Nanobody design against a (2Fe-2S)-binding protein from a Gracilibacteria bacterium

Target sequence: MTQLRIENNKGELIKEVPIDVGRVLLSQLESHDIEIPNACRTGMCAACMCKIVSGSEHVIKNLRGEPAFPLGEDEVMTCIAGVKETDETIVLQTLYE

Starting nanobody, numbered sequentially rather than by an antibody scheme: QVQLVETGGGLVQAGGSLRLSCVASGGTSSILIIGWFRQAPGKERDFVAGIRPIDDRTYYQDSVKGRFTISRDNAKNTVYLQMNSLKPEDTAVYYCKAFRRPSSSKYGVDDVWGRGTLVTVSS

The two are predicted to dock like this:
Amino acid sequence: MTQLRIENNKGELIKEVPIDVGRVLLSQLESHDIEIPNACRTGMCAACMCKIVSGSEHVIKNLRGEPAFPLGEDEVMTCIAGVKETDETIVLQTLYE
Amino acid sequence: QVQLVETGGGLVQAGGSLRLSCVASGGTSSILIIGWFRQAPGKERDFVAGIRPIDDRTYYQDSVKGRFTISRDNAKNTVYLQMNSLKPEDTAVYYCKAFRRPSSSKYGVDDVWGRGTLVTVSS
């Protein structure tokens, strides 16, 4: 079973959820009652950013648009990013909890 | 609640420099990201530079990278935008903006804007 694992900023598990290919990460997380800071929802403000701990090669950073500025390799804006089909767990960390 | 006041705008010739300041007050520990947007005549507001207070990670629009530097003085609750090698296309109203967490929610974000400061770069 392929999982999206969400950790707090200390690396502690918040929740693991099934991967939903074709939806932006923010929408997937919200559908499982995981709240991520957000404002613009268009990749402009960085409020929705998370750190990619593992599985970055399976993350599509521009599923619904382009980031307004260059992101680091381990950074993702969950409001515009998605995941591609994979057998591996993708691990994200929140920045503020 | 957070309030933001910008200063430092003005008229400068191309190739010149300006430093903008944004003084934040009122619950500043709730700020998640703070930075600068600008609005040129006839255009929408665009991101310029931002800084993340938790670790001072900085972000820049590609067109300003290498010319502008964002920095923060935590003791003064002030964010600076050092603008060097200014070009006429940098002419805009520059707005300080903060994204903050509401005191009643662990999640969610409010945005707060300053009033703006005009920067005019003449050729």

All structures and binding effects here were computed, and would need experiments to confirm them.

1. The first step applied R57->L to the starting nanobody, replacing a CDR2 arginine that formed a salt bridge with target E75. Predicted affinity went down, and the start remained the running best. The variant had no reliable bound pose, plausibly because leucine could not pair with the carboxylate.

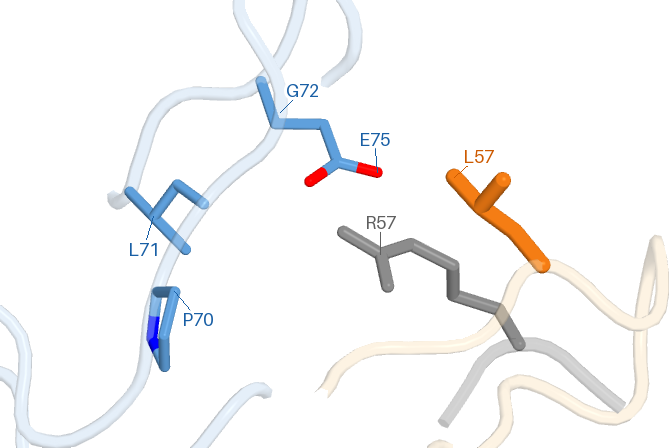
R57->L near target P70, L71, G72 and E75, with the old side chain in gray, the new one in orange and target residues in blue. These views use one predicted model apiece and draw its polar contacts as dashes; the description keeps to bonds found in a majority of the models.

2. F99->I changed a CDR3 residue that rested against target C45. The binder bearing it was predicted to hold the target about as well as the running best, which stayed unchanged. I99 still met C45, and binder V109 gained contact with target A39, suggesting that a nonaromatic hydrophobe could serve here.

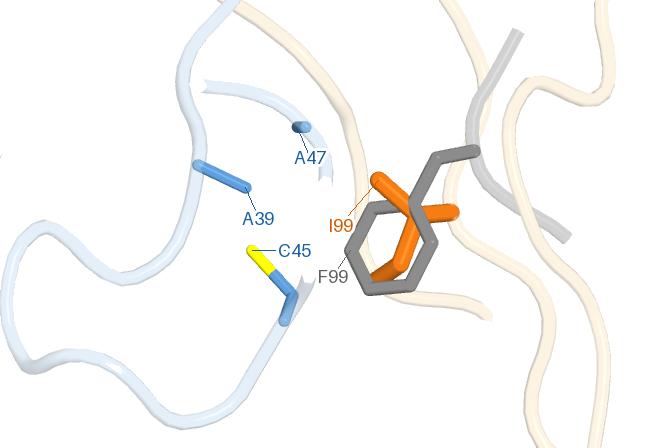
F99->I beside target A39, C45 and A47.

3. L32->K replaced the CDR1 leucine lying against target Y96. The complex was expected to form less readily, and the change was dropped. No dependable placement emerged; a charged amine probably suited this nonpolar contact poorly.

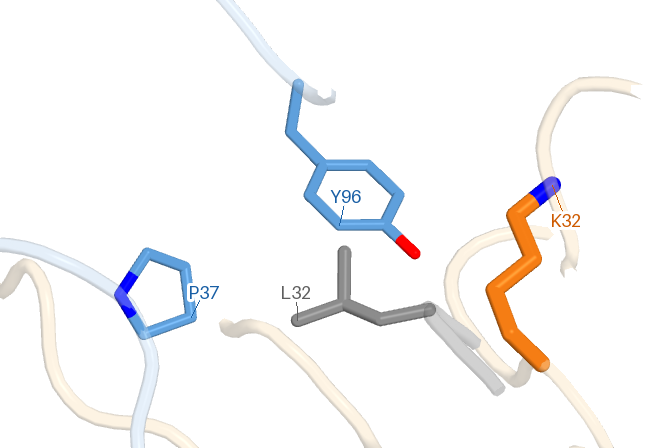
L32->K laid onto the earlier pose, with target P37 and Y96.

4. R52->E + I54->W + F99->M altered CDR2 and CDR3. Binder R52 had grazed target M49, E75, L95 and Y96, binder I54 had brushed L95, and binder F99 had covered target C45. Adding these changes made predicted binding weaker, so none was kept. The pose was unresolved. A glutamate near target E75 may have been repelled, although the other changes could also have contributed.

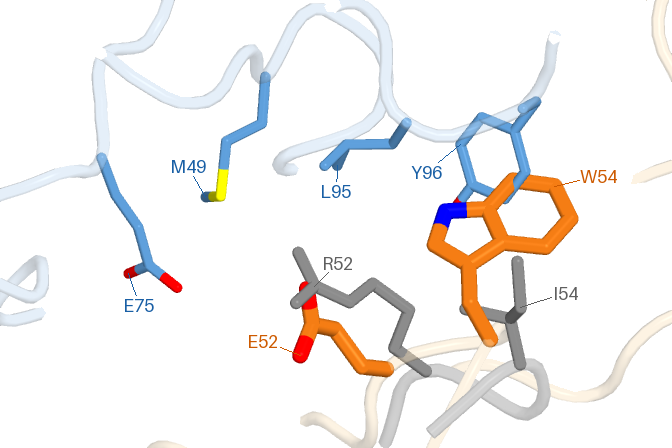
R52->E + I54->W overlaid on the earlier pose, with target M49, E75, L95 and Y96.

5. R52->L + S104->D replaced the same lightly touching arginine and a CDR3 serine with no persistent target contact. The modelled interface was plausibly less stable than that of the running best, and the pair was set aside. New contacts could not be assigned. Both changes made the binder more negative, perhaps a liability against an acidic site.

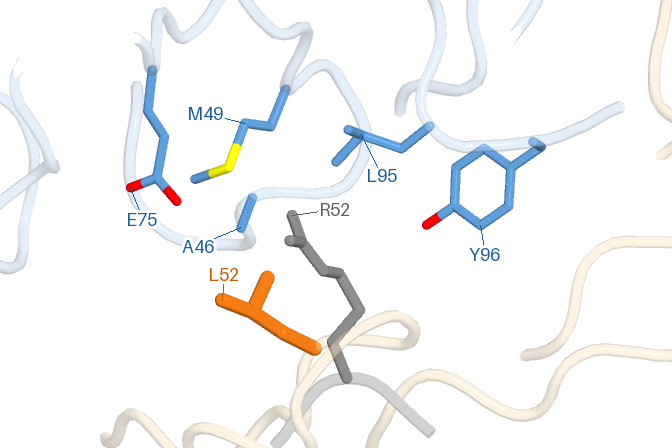
R52->L among target A46, M49, E75, L95 and Y96.

6. L32->M + R52->E changed the leucine on target Y96 and the arginine near target E75. Modelled with the target, the variant seemed a weaker binder and was not retained. Its placement was uncertain. Charge repulsion at E75 was again possible, but the methionine's effect could not be separated out.

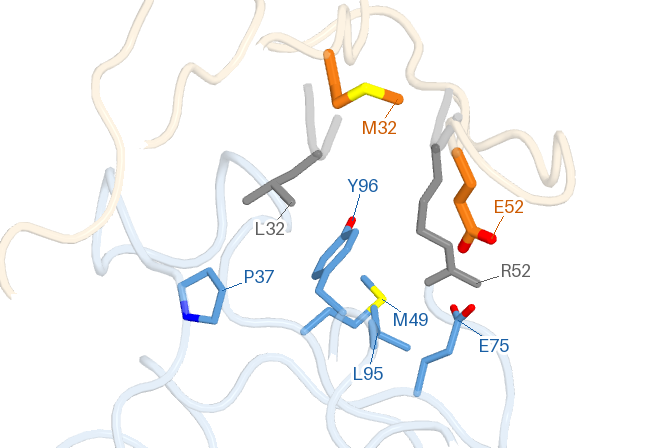
L32->M + R52->E superimposed on the earlier pose, with target P37, M49, E75, L95 and Y96.

7. L32->F put an aromatic ring where leucine had met target Y96. Predicted affinity went up, and this variant became the running best. F32 lay against target P37, A47 and Y96, with a backbone hydrogen bond to Y96. Binder R57 added a salt bridge to target D74 and packing against E75, while binder V109 reached target A39. The broader ring probably filled the nonpolar patch more fully than leucine had.

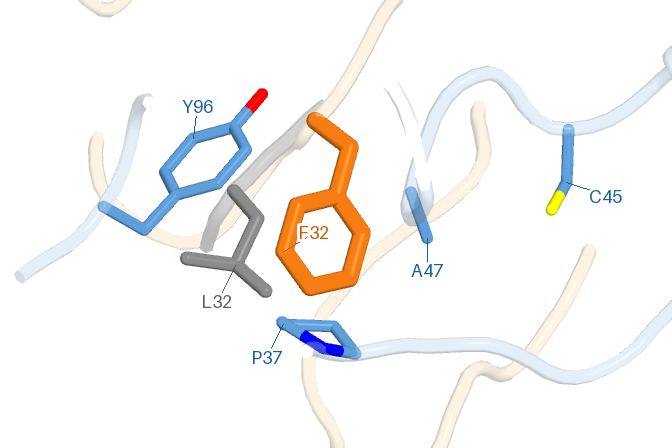
L32->F with target P37, C45, A47 and Y96.

8. R100->L + Y107->W + G108->A reworked CDR3. Binder Y107 had lain along target E35, I36 and P37 and shared a backbone hydrogen bond with target N38; the other two had no lasting contacts. This binder was predicted to hold the target better than the running best and replaced it. W107 kept the packing without that hydrogen bond, A108 brushed target N38 and A39, and L100 found no steady partner. In the shifted pose, binder F32 traded target P37 and A47 for A46 and M49, binder I33 left A46, and binder K97 hydrogen-bonded to the backbone of target M44. The new seating may have explained the gain, which could not be credited to any one change.

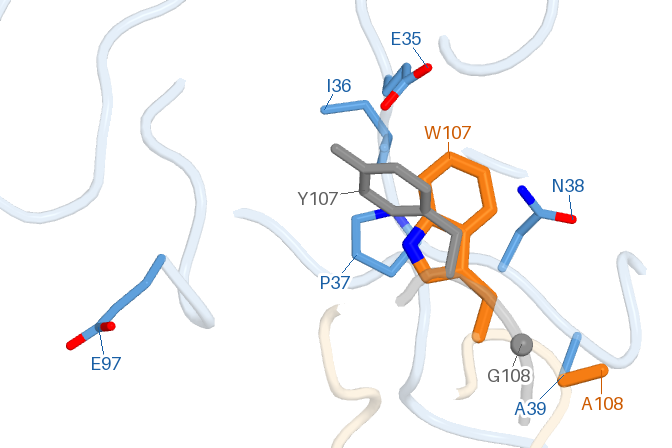
Y107->W + G108->A alongside target E35, I36, P37, N38, A39 and E97.

9. I33->M replaced a CDR1 residue that now leaned on target F69. The complex was expected to form far less readily, and the running best kept its isoleucine. No trustworthy pose was available to explain why swapping one hydrophobe for another cost so much.

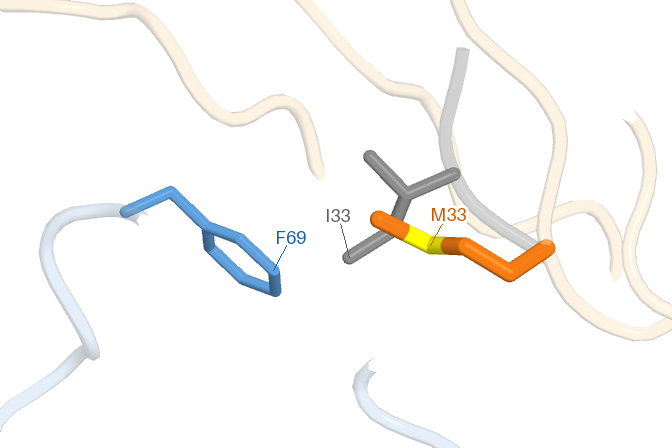
I33->M next to target F69.

10. Y59->N + R101->F + P102->D spanned CDR2 and CDR3. Binder Y59 had pressed against target F69 and E75 and hydrogen-bonded to the latter. Binder R101 and P102 had both met target Y96, with P102 also covering target P37 and A47. Adding the set made computed binding much weaker, and it was discarded. The binder had no clear placement. Losing the tyrosine ring or putting a carboxylate on a nonpolar patch could each have been costly.

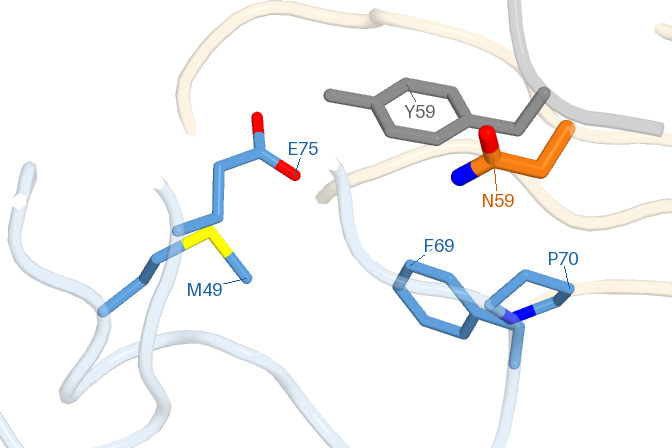
Y59->N near target M49, F69, P70 and E75.

11. R57->Y + Y59->E + R101->Q replaced the arginine paired with target D74 and E75, the tyrosine on target F69 and E75, and the arginine on target Y96. The predicted interface was far less stable, so the running best stood. The bound geometry was unsettled. Removing positive charge while adding an acid likely mismatched the target's acidic pair.

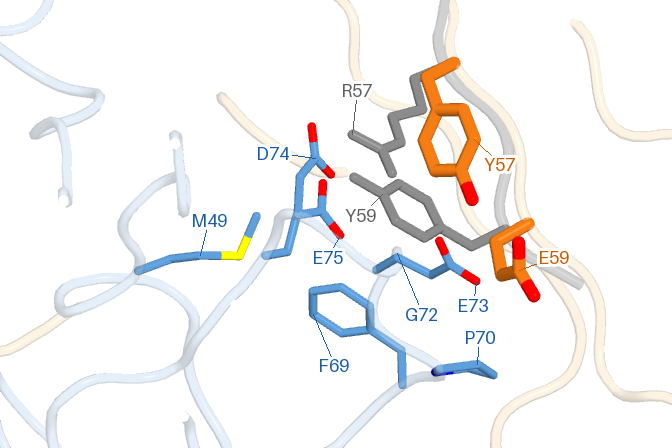
R57->Y + Y59->E laid onto the earlier pose, with target M49, F69, P70, G72, E73, D74 and E75.

12. R57->S changed only the arginine bridging target D74 and E75. The modelled variant seemed a much weaker binder and was dropped. It yielded no convincing pose. Serine, short and neutral, presumably could not stand in for those salt bridges.

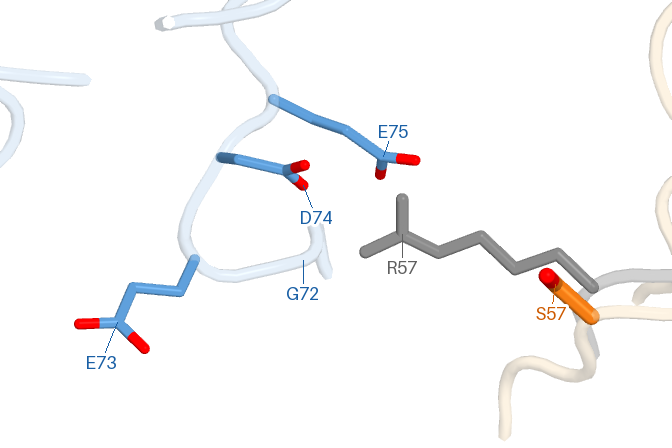
R57->S beside target G72, E73, D74 and E75.

13. I33->M + R57->K altered the binder's contacts with target F69 and with target D74 and E75, respectively. Predicted affinity went sharply down, and the pair was not kept. K57 held E75 but not D74, and M33 had no steady partner. As the pose moved, binder F32 exchanged target M49 for A47 and binder V109 gained target A39, while binder K97 and F99 lost target M44 and A46, respectively. Lysine may have lacked the breadth of arginine's guanidinium group, but I33->M alone had already caused a large predicted loss.

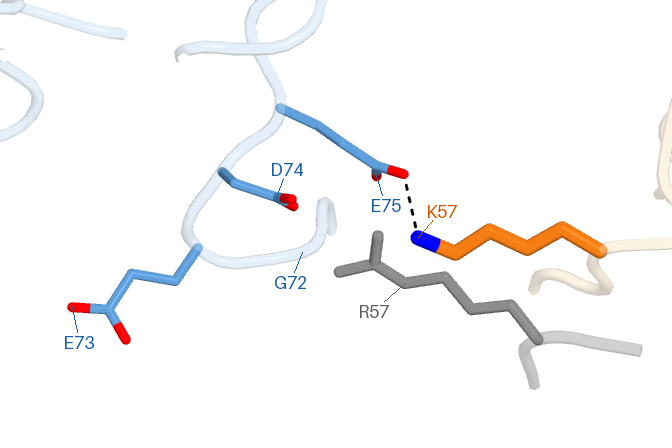
R57->K facing target G72, E73, D74 and E75.

14. D111->M replaced a CDR3 aspartate that only skimmed target M44 and C45. The binder bearing it was predicted to hold the target less well than the running best and was set aside. M111 made no stable contact, and the pose shifted. Binder F32 moved from target A46 and M49 to A47, binder I33 and I54 gained target A46 and Y96, respectively, and binder K97 lost its hydrogen bond to M44. The aspartate may have helped indirectly, perhaps by positioning K97.

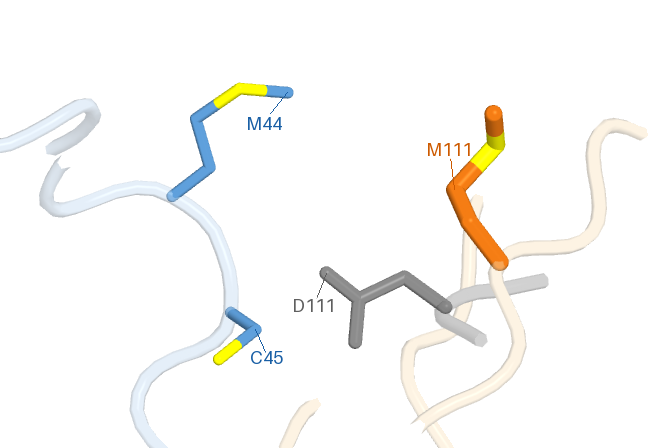
D111->M near target M44 and C45.

15. R57->L was repeated, now with the arginine engaging target D74 as well as E75. The complex was expected to form far less readily, so arginine stayed. L57 made only glancing contact with E75. The larger penalty than in step 1 was consistent with the arginine's expanded electrostatic role.

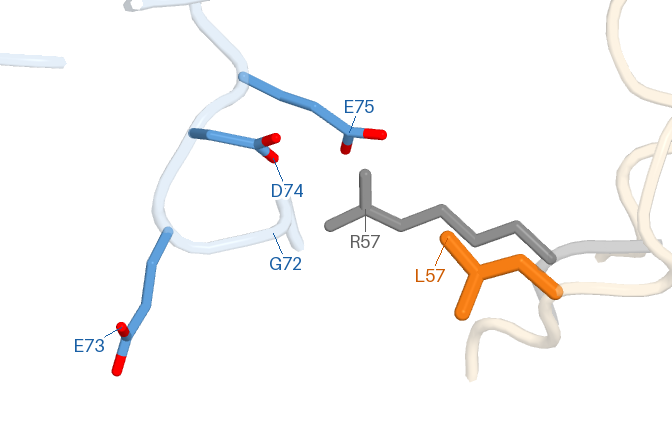
R57->L with target G72, E73, D74 and E75.

16. I33->T + Y59->W + D111->L changed the isoleucine on target F69, the tyrosine on target F69 and E75, and the aspartate near target M44 and C45. Adding them made predicted binding much weaker, and none was carried forward. With no reliable pose, the cause remained open. Threonine offered F69 less nonpolar surface, and tryptophan lacked the tyrosine hydroxyl, either of which might have mattered.

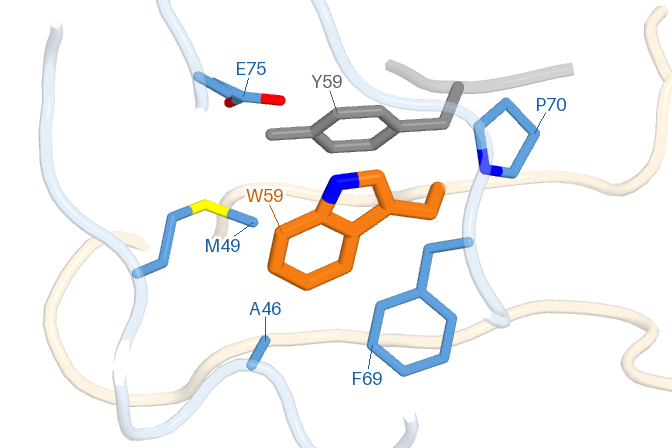
Y59->W among target A46, M49, F69, P70 and E75.

17. R52->E + R57->E + V109->G replaced two arginines and a valine. By now both arginines formed salt bridges with target E75, binder R57 also held target D74, and the valine grazed target A39. The computed interface was far less stable, and the set was rejected. No contacts could be trusted, but the new glutamates probably repelled the acids that the arginines had attracted.

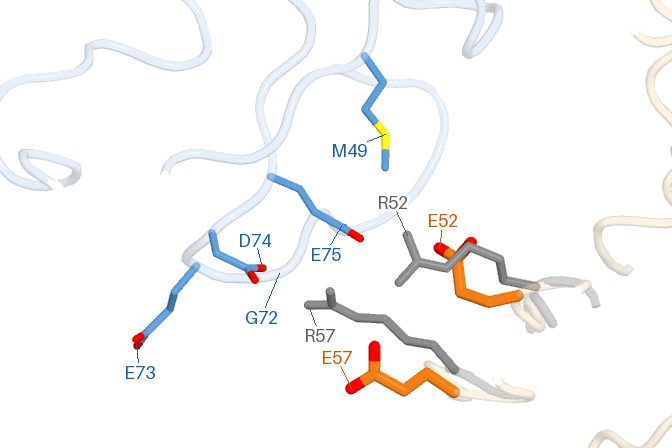
R52->E + R57->E overlaid on the earlier pose, with target M49, G72, E73, D74 and E75.

18. R57->L + Y59->F + P102->W changed the arginine on target D74 and E75, the tyrosine on target F69 and E75, and the proline on target P37, A47 and Y96. In the model, the variant seemed a far weaker binder and was not adopted. Its pose was indeterminate. Given step 15, R57->L could have accounted for the loss, so little could be inferred about the other changes.

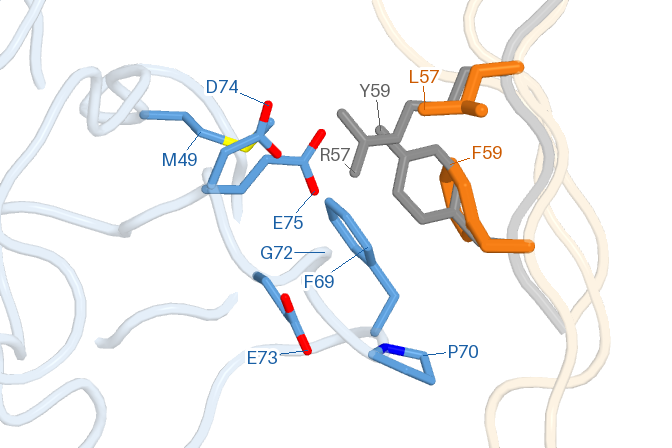
R57->L + Y59->F superimposed on the earlier pose, with target M49, F69, P70, G72, E73, D74 and E75.

19. I33->M + S103->Y replaced the isoleucine on target F69 and a CDR3 serine without a steady target contact. Predicted affinity went up, and the variant became the running best. M33 rested on F69, and Y103 just reached target E97. Binder S105 gained packing and a hydrogen bond with target E35, while binder W107 left target E35 and P37 and binder F99 left target A68. Comparison with step 9 indicated that S103->Y made the difference when M33 was present, perhaps by rearranging CDR3, since its own light contact explained little. Whether M33 itself helped was not tested.

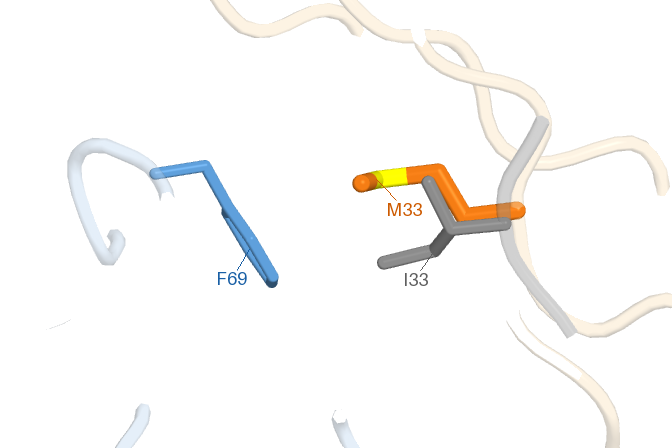
I33->M alongside target F69.

The best design came from step 19 and carried L32->F + I33->M + R100->L + S103->Y + Y107->W + G108->A. It was predicted to bind far better than the start, with moderate confidence in the modelled interface.

Final sequence: QVQLVETGGGLVQAGGSLRLSCVASGGTSSIFMIGWFRQAPGKERDFVAGIRPIDDRTYYQDSVKGRFTISRDNAKNTVYLQMNSLKPEDTAVYYCKAFLRPYSSKWAVDDVWGRGTLVTVSS

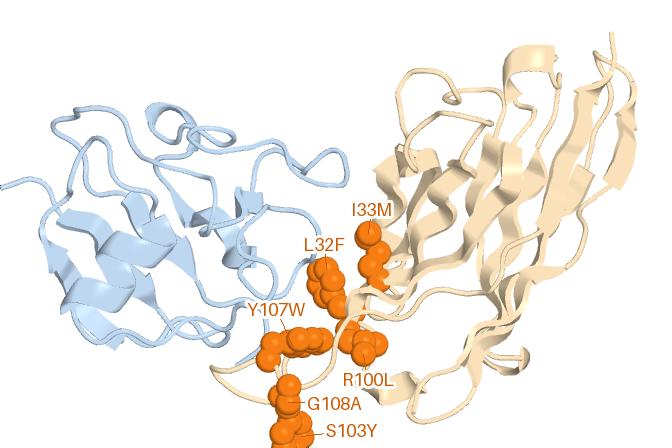
The whole final complex, with the target in pale blue, the binder in pale orange and side chains that differ from the start as orange spheres.

The predictions favored positive charge opposite target D74 and E75. Binder R57 paired with both acids, while binder R52 and Y59 added a salt bridge and a hydrogen bond, respectively, to E75. Arginine at 57 had the clearest support, since positions 52 and 59 were changed only in combinations.

They also favored hydrophobic cover over the neighboring surface. Phenylalanine at binder position 32 met target A46, M49, L95 and Y96, and binder R101 and P102 joined it around Y96. Binder M33, F47, Y59 and F99 gathered around target F69, although isoleucine had served about equally at 99 in the starting design. Polar side chains at binder K97 and S105 supplied hydrogen bonds to the target's M44 backbone and E35. Binder L100, W107 and A108 were supported only as a group, and M33 only alongside Y103.

The predictions disfavored leucine or serine at binder position 57, lysine at 32 and methionine in place of D111, as well as every tested combination that put an acid opposite target E75.